Side-chain replacements in a minibinder against a DNA repair methyltransferase

The binder covers an arginine-rich surface of methylated-DNA--[protein]-cysteine S-methyltransferase from Gammaproteobacteria. Helices supply most of this surface, and neighbouring loops add more arginines and an aspartate. The binder is a helical miniprotein of 69 residues. All structures and binding outcomes here are computed, and none has been checked by experiment.

Target sequence: MRKIDIVPPTVRARLEDRDRTPARGRSLTAGFASSPLGRLMLAEVDGALCRVGYVDARERGHDPRGRPALEADEAENRQWQRLARRWPGARLERDDEWAQGRADGLFSSGGGSVDVLLRGTAFQLAVWKALLGVPAGSTESYGGLAQRVRKPGASRAVGGAMNANPVAWLVPCHRIVAGDGGLCGYGGGLSRKRRLLAAEGIAAA

Starting binder sequence: MKEFLDFLKKNKNDHKEIEEEVKKAGPKGVKAIRKALKEGDKEVEEIVQNILENGDDDFIDEFEKQIKQ

Computed backbone of the complex, before any changes:
């Protein structure tokens, strides 16, 4: 493997309304992996990825509150807690070998699609579905995204749904920028956002 | 505390605003949330789940402890 491709593969998304489908009784496989985007948490349910999270997103100097970087095991524990809270009552089984193999497959050259299950509120699902419609090499404003979900003037709430994105990178919230083209924020840190946009041929302001 | 719960319901998609309002309301706010949960208020159940899924980690740790007693 001589080439690393950080442009996300095509996503086939299944949408699940959290308030209609309980998490109790579900079984997830989850684990941690190294990747070209840093250390990731991955999880799957029913054969579909339901979590991609940046473990080291709270890097020194990138936390908006100025908090120090977490130790690696503490950072992983917080990601595990976040997963458990999103899937209340589900069985979570840790498998880092599965996670590493899955991550390696996601970043290998060769294209293809990946199955994703997005679980959230009706509003969150609308926002994430609209995000999936923003192609690589394009950007959208927060206001434009609010318009797409038929909630004009809801840019702040749209930002909240983007911050809640359970499947980072694959659900491409890095493609949403300010109306003037500024980066604003990104849950994985602005340096990752710049890298992802640059890989897609977009100069960021 | 009826106005407090109405505020949360009106702003349920704005997680930061909800977190600030719950902090302002303190123990009385938590008591109102627990009462609404006991009464089966589905909107409050959704809001509580939103807080647990999307809030700041430190706030969530304290909030979860408080609503479970």
């Amino acid at each position: 493997m001589r080439k690393i491709d950080i442009v996300p593969p095509t996503v086939r998304a299944r949408l699940e309304d959290r308030d209609r489908t309980p998490a109790r009784g579900r079984s997830l496989t989850a684990g941690f992996a190294s990747s070209p985007l840093g250390r990731l948490m991955l999880a799957e349910v029913d054969g579909a990825l339901c979590r991609v999270g940046y473990v080291d997103a709270r890097e020194r100097g990138h936390d908006p509150r100025g908090r120090p970087a977490l130790e690696a095991d503490e950072a992983e524990n917080r990601q595990w807690q976040r997963l458990a809270r999103r899937w209340p009552g589900a069985r979570l089984e840790r498998d880092d070998e599965w996670a590493q193999g899955r991550a390696d497959g996601l970043f290998s050259s060769g294209g293809g699609s990946v199955d994703v299950l997005l679980r959230g509120t009706a509003f969150q699902l609308a926002v994430w579905k609209a995000l999936l419609g923003v192609p690589a090499g394009s950007t959208e404003s927060y206001g434009g995204l609010a318009q797409r979900v038929r909630k004009p003037g809801a840019s702040r709430a749209v930002g909240g749904a983007m911050n809640a994105n359970p499947v980072a990178w694959l659900v491409p919230c890095h493609r949403i920028v300010a109306g003037d083209g500024g980066l604003c924020g990104y849950g994985g840190g602005l340096s990752r956002k710049r890298r992802l946009l640059a890989a897609e041929g977009i100069a960021a302001a | 505390m009826k106005e407090f719960l109405d505020f949360l319901k009106k702003n349920k998609n704005d997680h930061k605003e909800i977190e600030e309002e719950v902090k302002k309301a303190g123990p009385k706010g938590v008591k109102a949330i627990r009462k609404a949960l006991k009464e089966g208020d589905k909107e409050v159940e959704e809001i509580v789940q939103n807080i647990l899924e999307n809030g700041d980690d430190d706030f969530i740790d304290e909030f979860e402890k408080q609503i479970k007693q």

Each mutant carries one replacement and is compared with the template, meaning the best design up to that point.

1. L52I changes a leucine in binder helix 4 that only grazes target R85. The prediction flags a possible affinity gain. I52 rests against R85, so branching nearer the backbone probably puts nonpolar surface where the arginine can reach it. I52 enters the template.

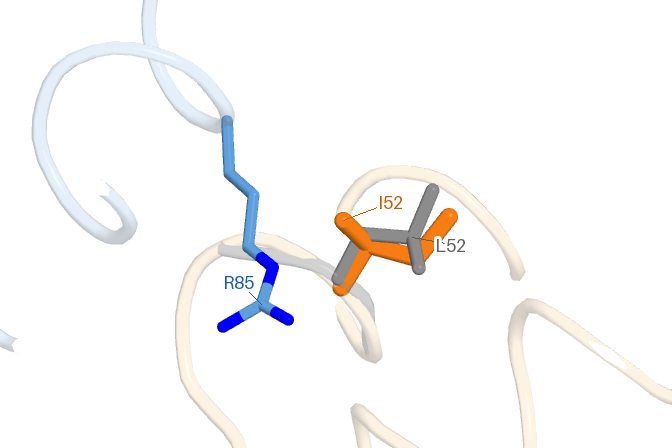
L52I beside target R85, with the old side chain in gray, the new one in orange and the target residue in blue. Dashes in these pictures mark polar contacts in a single prediction; the text follows the consensus of the predictions, so the two can differ.

2. I60Q changes an isoleucine in binder helix 5 that lies against target R85. The replacement leaves the modelled hold on the target looser than the template's. Q60 stays against R85 and adds a hydrogen bond to it, while binder N54 gains contact with target A164. The new bond may not repay the cost of taking a polar amide out of water at a spot suited to a nonpolar group. The template keeps I60.

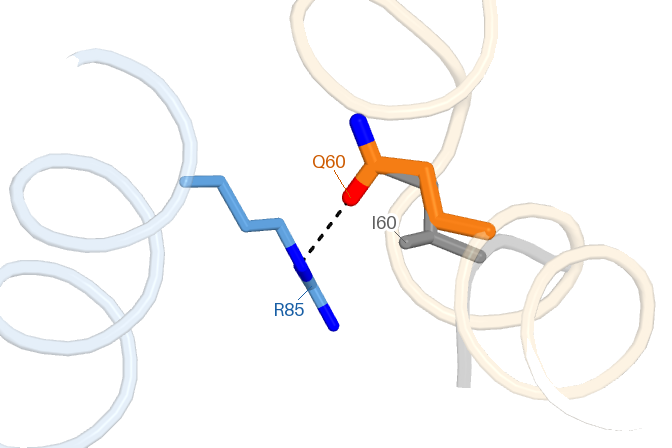
I60Q beside target R85.

3. E46S changes a glutamate in binder helix 4 that makes a backbone hydrogen bond to target R18 and lies against the similarly charged target D19. Relative to the template, it is predicted to be strongly beneficial for binding. S46 retains the backbone bond and adds hydrogen bonds to R18 and D19. Nearby, binder N50 switches its hydrogen bond from target R18 to Q124, and binder N54 trades its bond with Q124 for contact with target A164. The likely explanation is that a small hydroxyl removes the repulsion between two acids and turns D19 into a partner. S46 is carried forward.

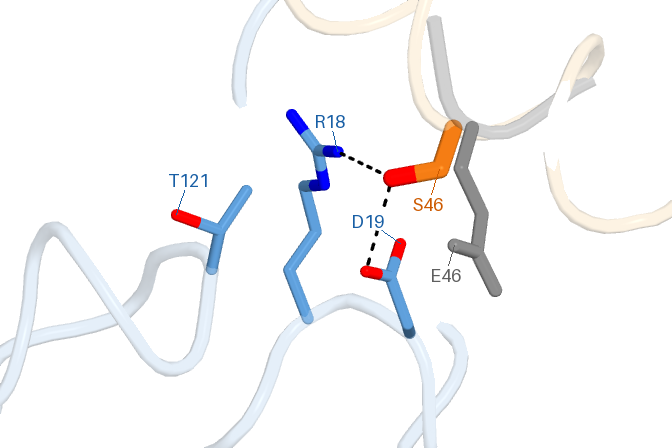
E46S with target R18, D19 and T121.

4. E53L changes a glutamate in binder helix 4 that touches target R18 and R86 and forms a salt bridge with R18. The computed binding call is a large loss. The mutant cannot be placed reliably on the target, so there are no new contacts to interpret. A carboxylate plausibly compensates for the positive charge of these arginines, which leucine cannot do. E53 stays.

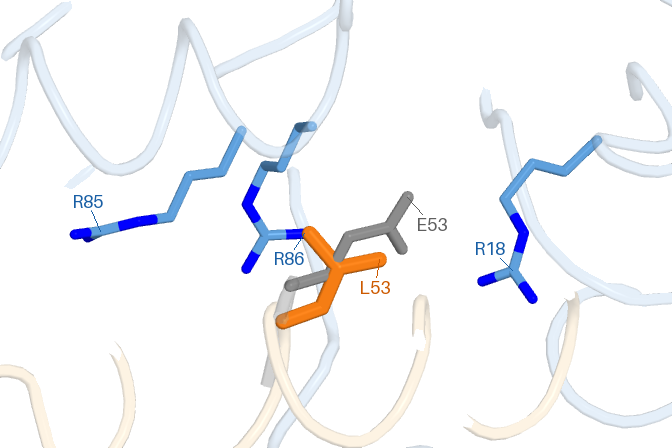
E53L with target R18, R85 and R86.

5. N13D changes a binder loop asparagine that leans on target F123. Introduced into the template, it produces no net change in predicted binding. The similarly shaped D13 keeps that contact and forms a salt bridge with target K151, while binder D58 loses its bridge to target R78. These changes may offset each other, or both may matter little. The template keeps N13.

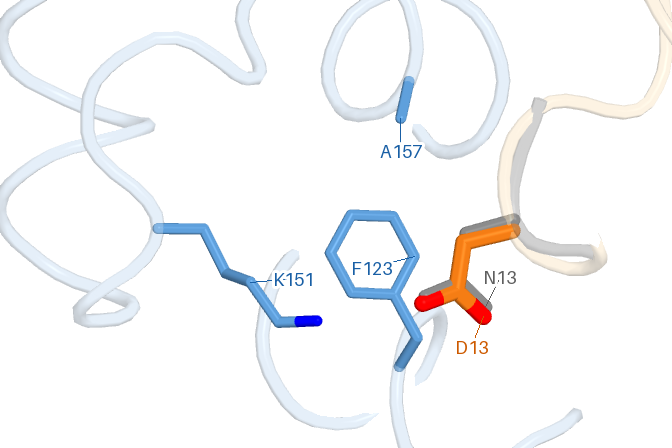
N13D with target F123, K151 and A157.

6. S46T adds a methyl group to the binder serine that hydrogen-bonds to target R18 and D19. The prediction flags a possible affinity loss, and a large one. T46 hardly reaches either partner. Binder N50 returns from target Q124 to R18, and binder K23 is no longer close to target R65. Since threonine also has a hydroxyl, the problem is probably geometric: its branch may crowd the site or turn the hydroxyl away. S46 stays.

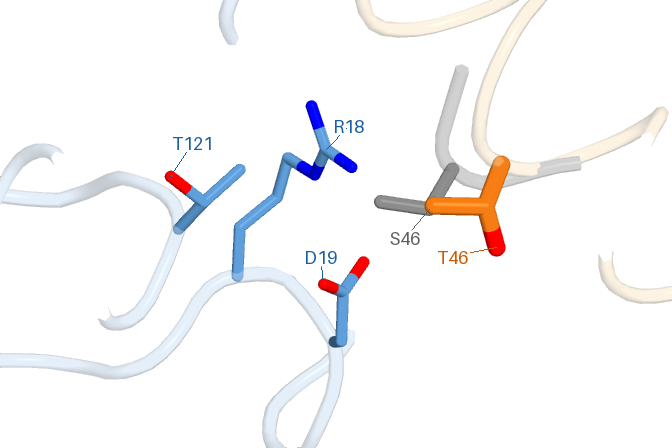
S46T with target R18, D19 and T121.

7. K23R changes a lysine in binder helix 2 that sits near another positive charge, target R65. The predicted hold on the target remains about as it is in the template. R23 is also close to R65, and the salt bridge from binder D58 to target R78 drops out. Exchanging one cation for another presumably leaves the local electrostatics much the same. K23 is retained.

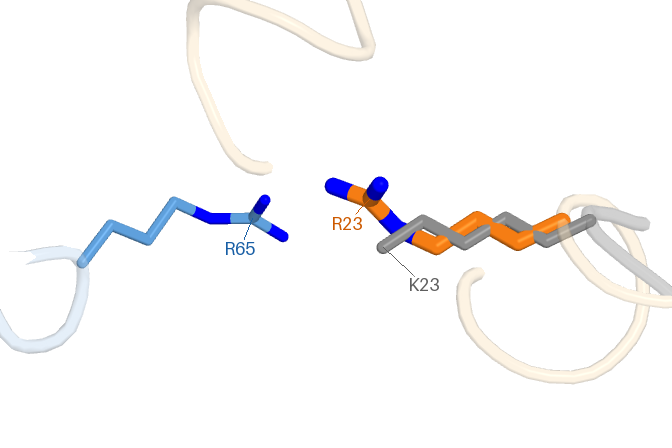
K23R beside target R65.

8. I60V shortens the binder isoleucine that rests on target R85. The replacement is expected to benefit binding relative to the template. V60 still lies against R85, and binder K23 is no longer near target R65. Together with the glutamine mutant, this suggests a preference for a compact nonpolar side chain, although the contacts do not clearly show why valine outdoes isoleucine. V60 joins the template.

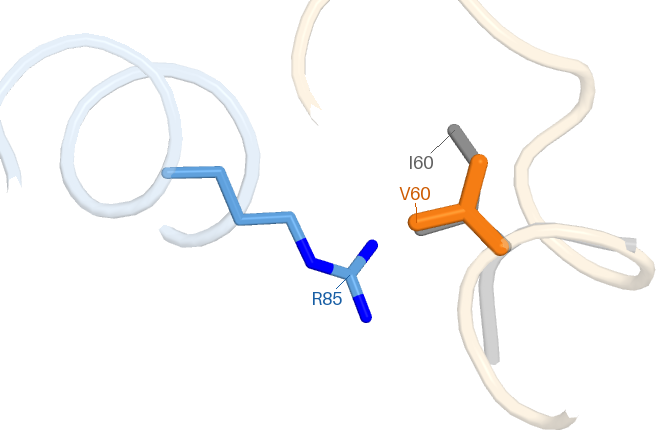
I60V beside target R85.

9. N13D is now made in the template carrying V60, where binder N13 still touches target F123. The computed binding call is no change. D13 keeps the F123 contact, this time without a salt bridge to target K151. That bridge appears to be incidental, and amide and acid seem to fit about equally well. N13 stays.

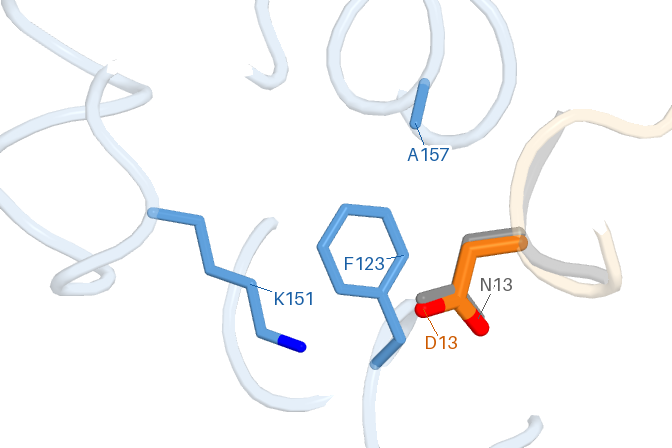
N13D shown with target F123, K151 and A157.

10. D58Q changes an aspartate in binder helix 5 that forms salt bridges with target R67 and R78. Placed in the template, it produces no net change in modelled binding. Q58 lies along R67 and hydrogen-bonds to it. This neutral contact may be enough because neighbouring binder acids keep the region negative. The template keeps D58.

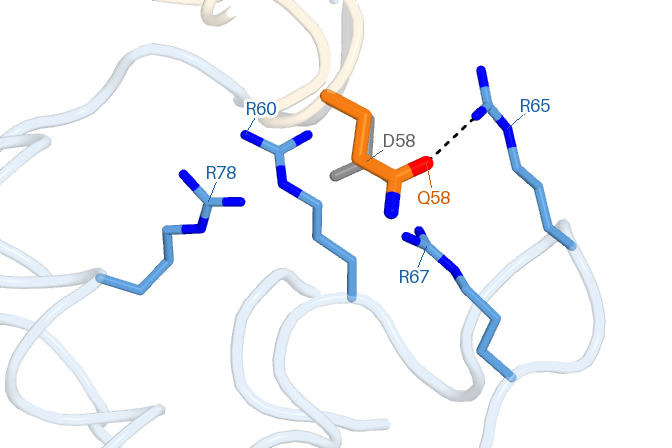
D58Q with target R60, R65, R67 and R78.

11. E64Y changes a glutamate in binder helix 5 that pairs with target R85 in a salt bridge. A possible affinity loss is flagged in the prediction. Y64 finds no consistent partner on the target. The likely cost is the missing charge pair, for which the aromatic ring offers nothing in return. E64 is retained.

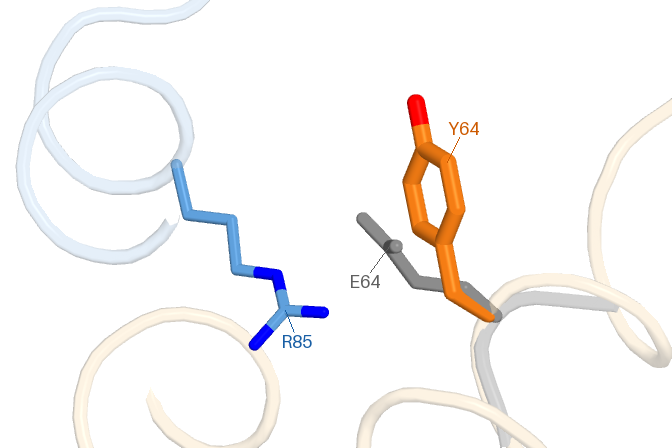
E64Y beside target R85.

12. E17A trims a glutamate in binder helix 2 that forms a salt bridge with target R156. It leaves the modelled hold on the target about level with the template's. A17 makes only marginal contact with R156. The bridge seems dispensable, perhaps because binder D14 also pairs with this arginine. The template is unchanged.

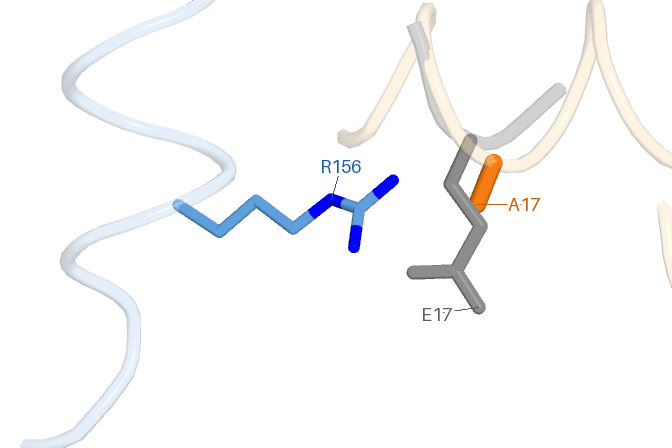
E17A beside target R156.

13. D14Y changes a binder loop aspartate that touches target R156 and A157 and forms a salt bridge with R156. It is predicted to be neutral for binding relative to the template. Y14 touches both residues without the bridge, and binder K23 comes near target R65 again. Contact from the ring may make up for the lost charge, or the bridge from binder E17 may suffice. D14 stays.

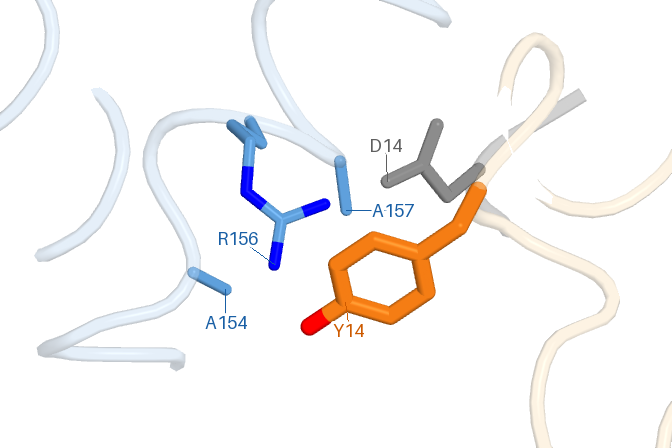
D14Y with target A154, R156 and A157.

14. E17G removes the side chain that links binder helix 2 to target R156 through a salt bridge. The predicted binding call is no change. G17 scarcely reaches R156. As with alanine, the bridge appears to contribute little, and glycine's tendency to destabilize helices has no evident effect on the outcome. The template keeps E17.

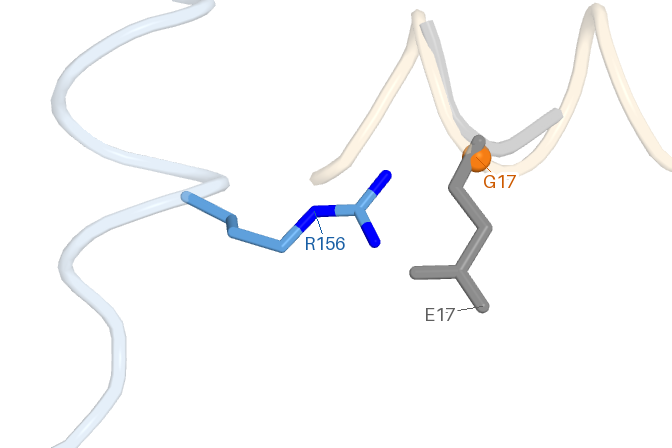
E17G beside target R156.

15. N50T changes an asparagine in binder helix 4 that hydrogen-bonds to target Q124. Introduced into the template, it produces a gain in predicted binding. T50 bonds to target R18 instead, while binder N54 loses contact with target A164 and binder K23 sits near target R65. The short hydroxyl side chain may complement the grip of binder S46 and E53 on R18. Asparagine also reaches R18 in poorer designs, so that bond alone does not explain the gain. T50 is carried forward.

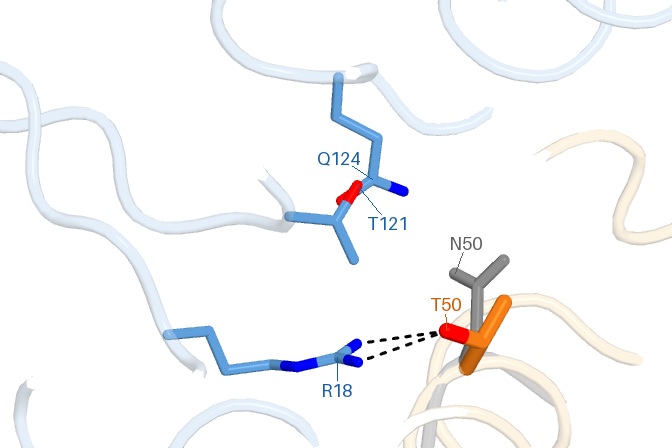
N50T with target R18, T121 and Q124.

16. E17Q puts a neutral amide in place of the binder carboxylate that pairs with target R156. The expected hold on the target stays about where the template has it. Q17 only brushes R156, and binder K23 is no longer close to target R65. The result agrees with the alanine and glycine mutants, suggesting that neither charge nor length matters much here. E17 stays.

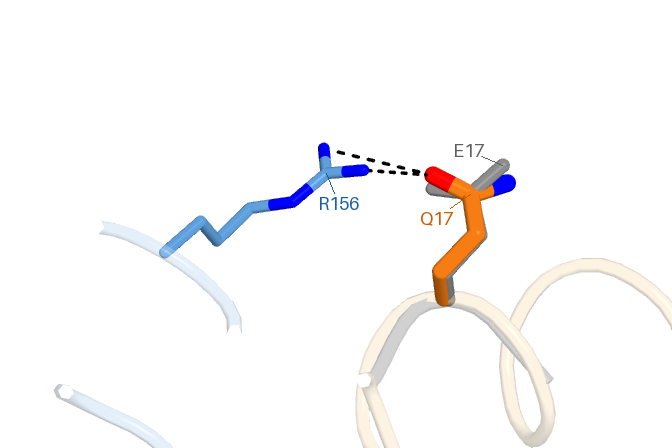
E17Q beside target R156.

The best design of the series combines E46S, N50T, L52I and I60V. It is predicted to bind far better than the starting design, and its interface is modelled with confidence.

Final binder sequence: MKEFLDFLKKNKNDHKEIEEEVKKAGPKGVKAIRKALKEGDKEVESIVQTIIENGDDDFVDEFEKQIKQ

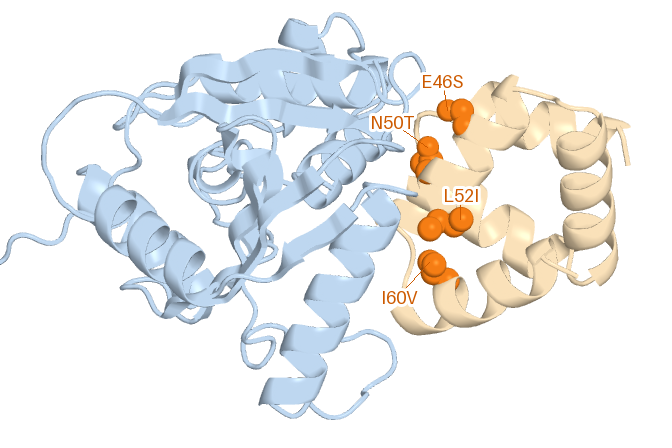
The whole final complex, with the target in pale blue, the binder in pale orange and the side chains that differ from the start as orange spheres.

Against this target, the predictions favor an acidic binder face with small, well-fitted side chains, built on helices 4 and 5. Around target R18 and D19, they favor serine at binder position 46 and threonine at 50. They also favor glutamate at 53, which forms salt bridges with target R18 and R86 in the final model. Target R85 is best served by both nonpolar contact and opposite charge, from isoleucine at binder position 52, valine at 60 and glutamate at 64. Binder H15, Q49, N54, D56, D57 and D61 also contact the target, but no mutant tests their contribution.

Binder positions 13, 14, 17, 23 and 58 tolerate the single replacements tried, even where a salt bridge disappears, though losing several bridges together is untested. For predicted binding, the choices to avoid are glutamate or threonine at binder position 46, leucine at 53, glutamine at 60 and tyrosine at 64.